Biochemist: How does a nanobody grip a helical surface that mixes greasy side chains with charges and histidines, when burying a polar group costs it its water? Our target is a winged helix-turn-helix transcriptional regulator from Acidobacteriota.

Target: MKPDDHLFLRIADRLKALSDPNRLKILHALEHHEMCVSEIRDLIGGSQANVSKHLARMRQSGLLEARREGTNVYYRVADSTAFAVCRTVCDALESQAVTERDALARGRAAAGGQIR

Starting nanobody: QVQLQESGGGLVQAGGSLRLSCAASGNTSRIYVMGWYRQAPGKERELVASITIFGNTKYADSVKGRFTISRDNAKNTVYLQMNSLKPEDTAVYYCAAYKPSPGSSYLLTLGNANYWGQGTQVTVSS

Structure prediction before any mutation:
């Protein structure tokens, strides 16, 4: 698929919605579950107002959708491809951490095991 | 299947401290809440402290300011630091965990705990 300006804007908007630690935690929590605002707040902490603001942003971007059941609003993941993006980044970060740890271990061995 | 193993219980003088540990093993991914219950003889089991996978904590009023729960997700281990211990803290302390099934509607309270440790005795003498 050839990218164009409209596609790049849509990709950027989706990625901006993921670019927040609390929104990443919300995404993780909802992977296999629907939750209302209070359940999400109980899991990740913070104020209900701040959690609601994140949920609105994620819904606006198409990452989440909501359904009303009685007086409660439940959220679920609308775009499961977001998990593949996050997993790819998480795997890369883990690989980089392993490489750095191994390089430090090799440096210590080369220095004769002395740590000062 | 998740297995929980407590350690660190024992006998201590009033005013003393203990640190409990609970290590989770088996299929430990997405254990959303871990924590501690306690049960004194002849009393109902009560929630002491809980901590979510993201570090949000809750405490029983009777232990606030004296007990601190913490969690190491890399080791799948939860800790309870118990300071300023009182004889009324004497109980069997149980590690508990909640790992929901996919698609479940109620996810986030240790009242729904589905994995339990065998318990460790804490005895506080006056």
């Amino acid at each position: 698929m050839k990218p164009d300006d409209h596609l790049f804007l849509r990709i950027a908007d989706r990625l901006k919605a993921l670019s927040d630690p609390n929104r990443l935690k919300i995404l993780h929590a909802l992977e296999h579950h629907e939750m209302c605002v209070s359940e999400i707040r109980d899991l990740i902490g913070g104020s209900q107002a701040n959690v609601s603001k994140h949920l609105a942003r994620m819904r606006q971007s198409g990452l989440l959708e909501a359904r009303r059941e009685g007086t409660n609003v439940y959220y679920r993941v609308a775009d499961s491809t977001a998990f593949a993006v996050c997993r790819t980044v998480c795997d890369a970060l883990e690989s980089q951490a392993v490489t750095e740890r191994d390089a430090l271990a090799r440096g210590r061995a080369a220095a004769g095991g002395q740590i000062r | 299947q998740v297995q929980l193993q407590e350690s660190g219980g024992g006998l201590v003088q009033a005013g003393g401290s203990l640190r409990l540990s609970c290590a989770a093993s088996g299929n430990t991914s997405r254990i959303y809440v871990m924590g501690w219950y306690r049960q004194a003889p002849g009393k109902e089991r009560e929630l002491v402290a809980s901590i979510t996978i993201f570090g949000n904590t809750k405490y029983a009023d009777s232990v606030k300011g004296r007990f601190t729960i913490s969690r190491d997700n890399a080791k799948n281990t939860v800790y309870l630091q118990m300071n300023s211990l009182k004889p009324e803290d004497t109980a069997v302390y149980y590690c508990a965990a909640y790992k929901p099934s996919p698609g479940s509607s109620y996810l986030l309270t240790l009242g729904n705990a589905n994995y339990w440790g065998q318990g460790t005795q804490v005895t506080v003498s006056s």

Structural biologist: The structures and binding effects here all come from computation, not measurement. Numbering is sequential along each chain, with no antibody scheme.

Biochemist: The first candidate combines R30Y and N56S. Binder R30, in CDR1, hydrogen-bonds to target H28, salt-bridges E31 and touches H32. Binder N56, in CDR2, bonds to target D42's backbone. Does this candidate retain less predicted affinity than the start?

Structural biologist: Yes, it retains less. No reliable binding arrangement emerges, and the replacements' effects cannot be separated.

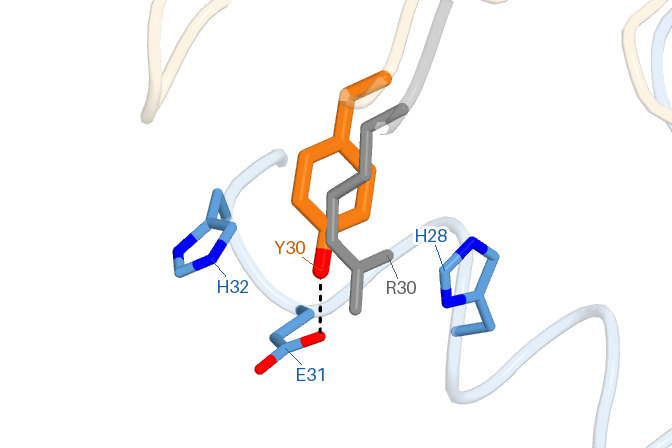
R30Y near target H28, E31 and H32, with the old side chain gray, the new one orange and target residues blue. Throughout, dashed lines are the polar contacts of just the one model drawn; only those that persist from model to model count as bonds in the text.

Biochemist: Binder P102, in CDR3, only grazes target H32 and H33. How do the predictions sort P102F: stronger, weaker or unchanged?

Structural biologist: Weaker, with no dependable placement. Proline may matter for shaping the loop.

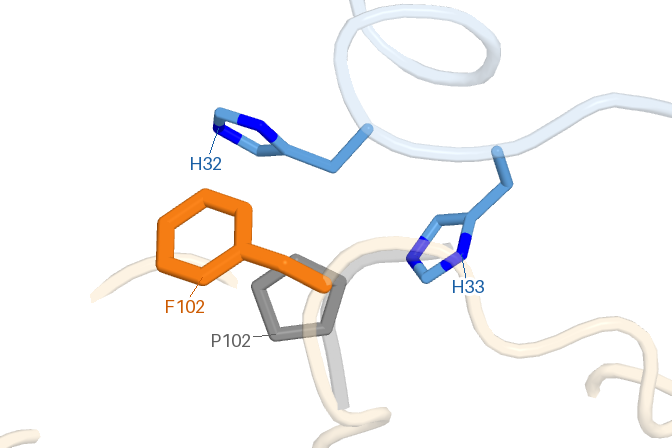
P102F with target H32 and H33.

Biochemist: Does R30L alone, replacing the arginine that meets target H28, E31 and H32, sacrifice predicted strength?

Structural biologist: Yes, strength is sacrificed, and placement is uncertain. Leucine cannot supply the polar bonds that the starting arrangement seems to need.

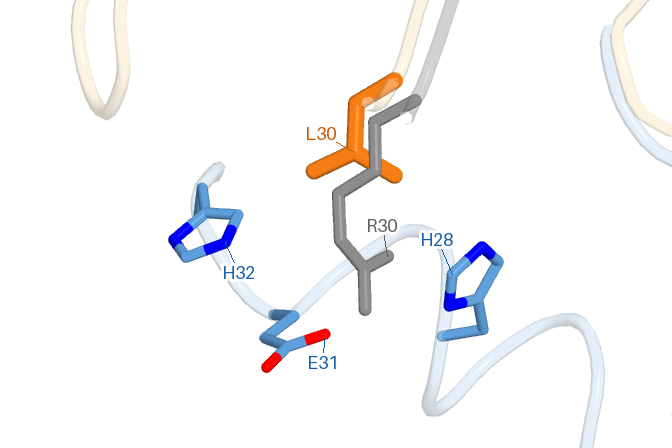
R30L with target H28, E31 and H32.

Biochemist: Binder L107, in CDR3, has no lasting target contact. Is L107Q predicted to bind more tightly than the start?

Structural biologist: Yes, far more tightly, making it the best design so far. Glutamine rests against target D42 and hydrogen-bonds to it, probably suiting that acid better than leucine does. The binder shifts: its Y106 gains target H33 and M35, while its R30 loses the salt bridge.

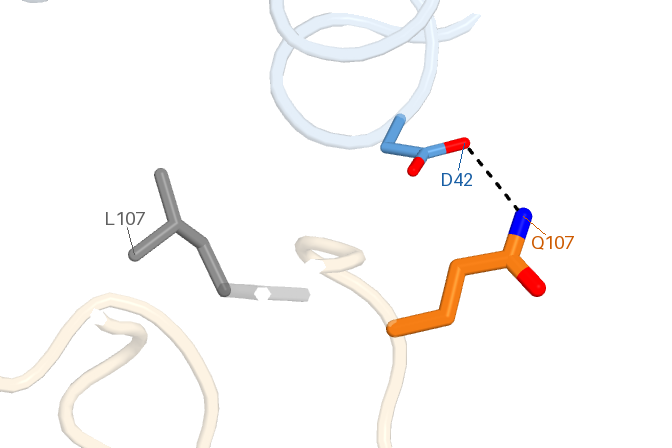
L107Q with target D42, the old binder overlaid on the new pose.

Biochemist: Q107N shortens the side chain bonding to target D42. Does it retain less predicted affinity than the best design so far?

Structural biologist: Yes, less. Its backbone bonds to target E39, but the D42 contact goes and the binder moves. Glutamine's reach seems important, and it stays.

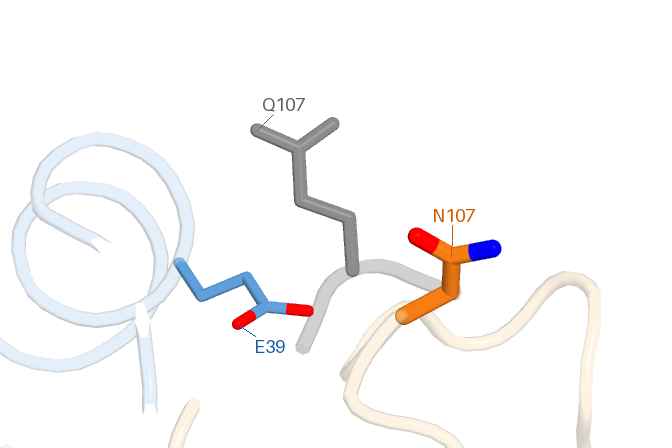
Q107N with target E39, the old binder overlaid on the new pose.

Biochemist: Binder P102 now rests against target H33. Is P102S computed as stronger, weaker or unchanged?

Structural biologist: Weaker. Serine makes no persistent contact. Like phenylalanine, it lacks the backbone constraint that may organize CDR3.

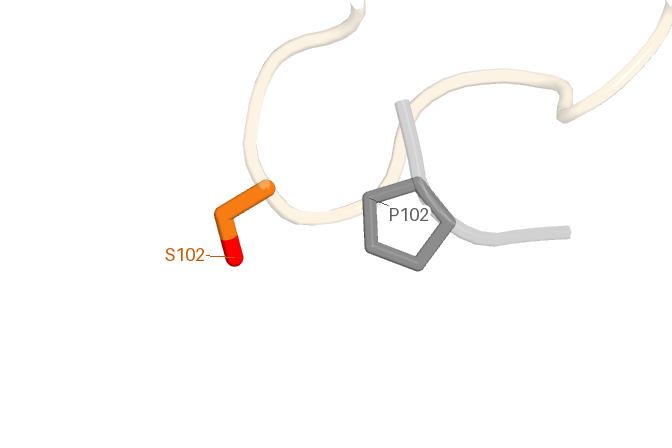
P102S, the old binder overlaid on the new pose, with no target residue close enough to draw.

Biochemist: Binder G103 hydrogen-bonds through its backbone to target E39. Does G103P sacrifice predicted strength?

Structural biologist: Yes, it does. The binder shifts, and proline merely brushes target H32. Its lack of a backbone NH to offer E39 is a likely cause.

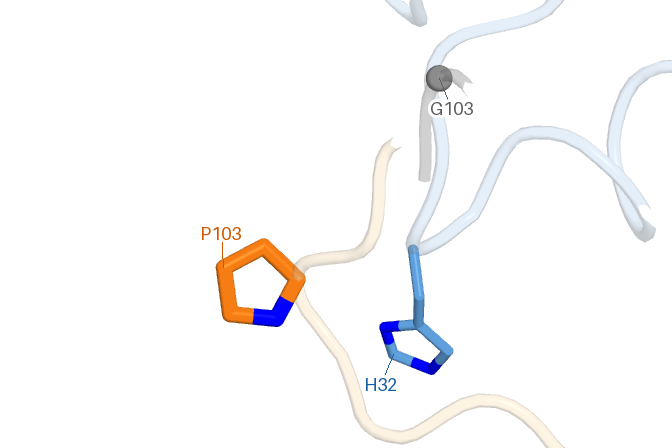
G103P with target H32, the old binder overlaid on the new pose.

Biochemist: Binder F54, in CDR2, nestles among target K25, H28, A29, L43 and I44. Is F54Y expected to bind more tightly?

Structural biologist: Yes, more tightly, and it joins Q107 in the best design so far. Tyrosine keeps that packing and hydrogen-bonds to target H28 and A29's backbone, while its own backbone bonds to K25. The hydroxyl plausibly satisfies polar groups bordering a greasy patch.

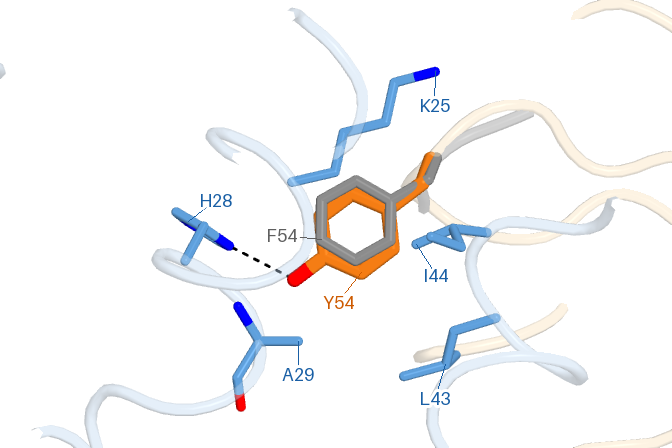
F54Y with target K25, H28, A29, L43 and I44.

Biochemist: Binder S29, in CDR1, has no regular target partner. Does S29Y retain less modelled affinity?

Structural biologist: No, about the same, so serine stays. Tyrosine hydrogen-bonds to target H32, and the contacts don't explain why that brings no gain.

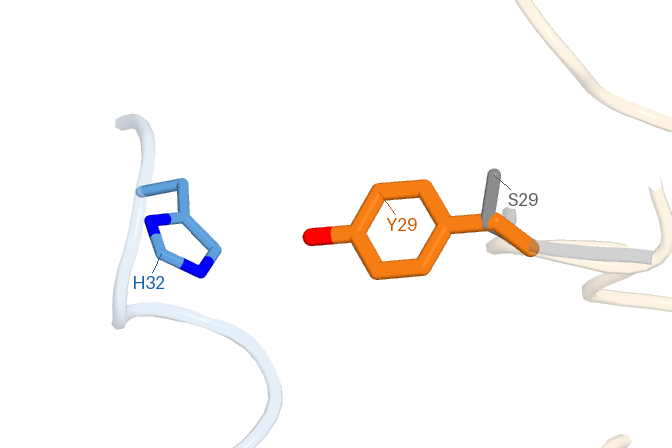
S29Y with target H32.

Biochemist: Binder N56 bonds to target D42's backbone and lies against I44 and G45. Where does N56G fall: stronger, weaker or unchanged?

Structural biologist: Far weaker, by prediction. Glycine makes a backbone bond with target L43, but the binder shifts and its Y32 leaves L43. Losing the side chain probably removes support at this helix end.

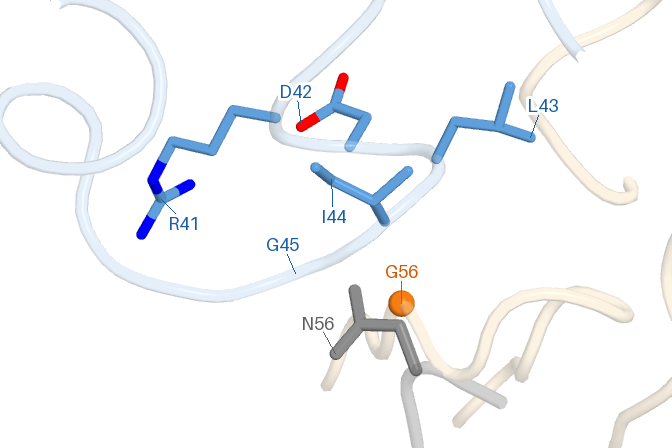
N56G with target R41, D42, L43, I44 and G45.

Biochemist: Binder T52, in CDR2, touches target L43 and hydrogen-bonds to its backbone. Does T52I sacrifice predicted strength?

Structural biologist: Yes, a great deal, and no trustworthy arrangement remains. A small hydroxyl-bearing side chain seems to fit here; isoleucine is bulkier and cannot make that bond.

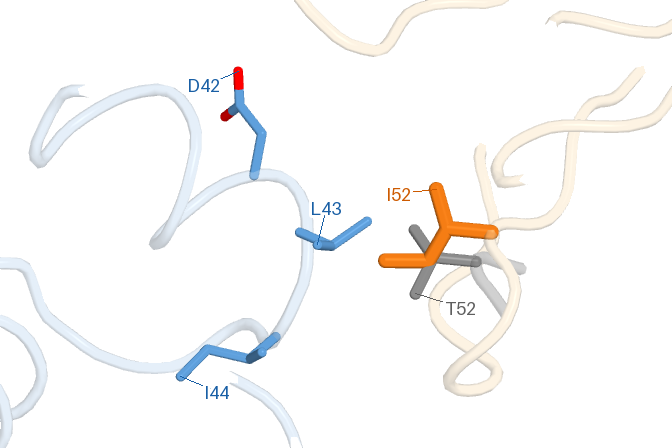
T52I with target D42, L43 and I44.

Biochemist: Next come R30L and Y54N together. Binder R30 now just skims target H32, while binder Y54 fills the patch around target H28 and L43. Is predicted binding tighter?

Structural biologist: No, far less tight, with no reliable placement. Losing the aromatic ring could be costly, but neither replacement appears alone in this background.

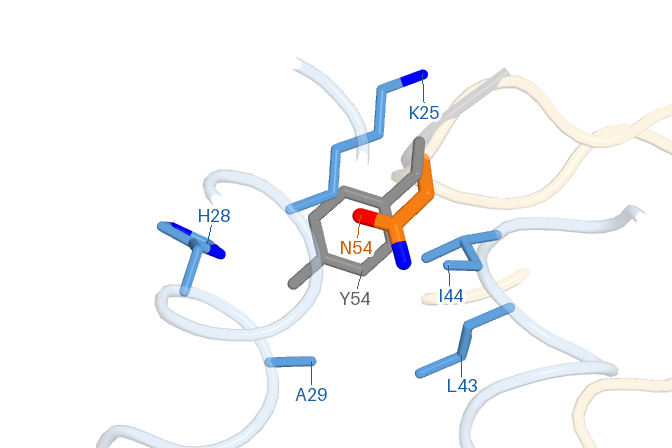
Y54N with target K25, H28, A29, L43 and I44, the variant overlaid on the earlier pose.

Biochemist: R30G removes the side chain skimming target H32. Does it retain less predicted affinity?

Structural biologist: No, about the same, and it isn't adopted. Glycine has no stable contact, and binder P102 leaves target H33. Arginine apparently matters less after the shift that accompanies L107Q.

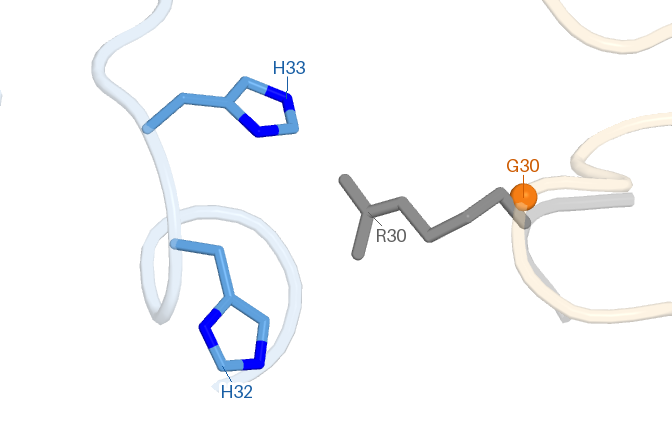
R30G with target H32 and H33.

Biochemist: Binder S104, in CDR3, lightly touches target E39. Is S104L predicted to be stronger, weaker or unchanged?

Structural biologist: Essentially unchanged, so serine stays. Leucine meets target E34 and Y74, but the binder shifts and its Y106 leaves target M35. Gains and losses may cancel.

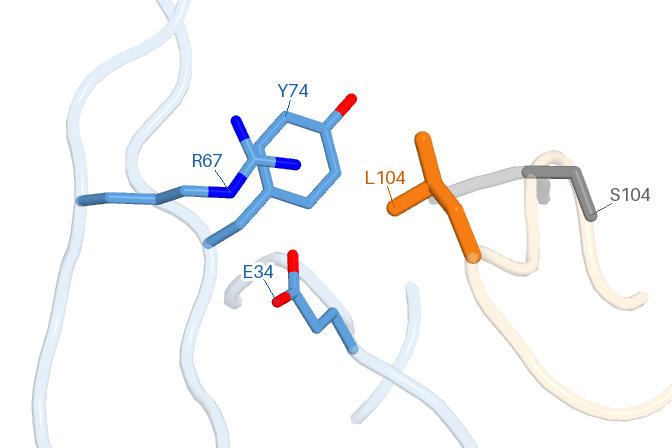
S104L with target E34, R67 and Y74, the old binder overlaid on the new pose.

Biochemist: T52K with S104D replaces the threonine bonded to target L43 and the serine near target E39. Does this candidate sacrifice predicted strength?

Structural biologist: Yes, heavily. Lysine still touches target L43 but bonds to D42's backbone, while binder N56 loses its own bond there. Aspartate grazes target E39. Crowding by lysine or repulsion between the acids could each contribute.

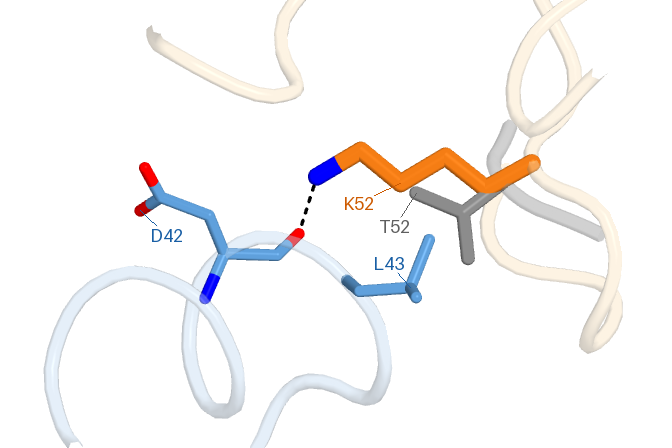
T52K with target D42 and L43.

Biochemist: Consider N56Y with Y98R. Binder N56 contacts target D42, I44 and G45; binder Y98, in CDR3, has no consistent target contact. Is predicted binding tighter than for the best design so far?

Structural biologist: Yes, tighter, and both are kept. Binder Y56 spreads across target D42 through G45. Binder S105 gains a bond to D42, and binder Q107 switches its bond to D42's backbone. The ring's coverage may help, but although R98 has no lasting target contact, neither replacement can be credited alone.

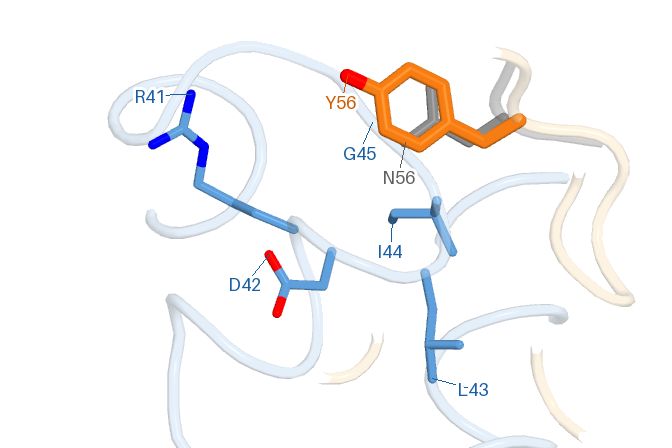
N56Y with target R41, D42, L43, I44 and G45.

Biochemist: Which design comes out best overall?

Structural biologist: The one carrying F54Y, N56Y, Y98R and L107Q. It is predicted to bind far better than the start, with a confidently modelled interface.

Final nanobody: QVQLQESGGGLVQAGGSLRLSCAASGNTSRIYVMGWYRQAPGKERELVASITIYGYTKYADSVKGRFTISRDNAKNTVYLQMNSLKPEDTAVYYCAARKPSPGSSYQLTLGNANYWGQGTQVTVSS

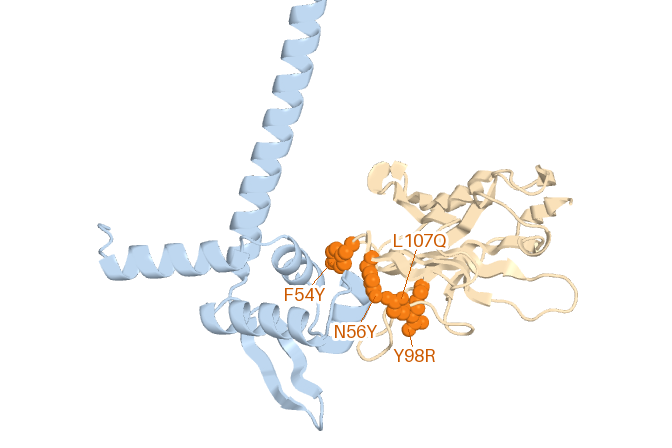
The final complex, target pale blue and binder pale orange, with side chains that differ from the start as orange spheres.

Biochemist: So what does this target want from a binder?

Structural biologist: The predictions favor aromatic packing around target L43, from binder Y32, Y54, Y56 and Y106, edged with hydrogen bonds. In CDR2, they favor small, polar threonine at 52, a hydroxyl-bearing ring at 54, and a side chain covering the helix end at 56. In CDR3, they favor proline at 102, glycine's backbone at 103 for target E39, and glutamine at 107, long enough to reach target D42.

They argue against bulk at binder position 52, stripping 56 to glycine, shortening 107 or disturbing the proline-glycine pair. Extra contacts from binder positions 29 and 104 bring no predicted gain, and R30 appears dispensable once Q107 and Y54 are in place.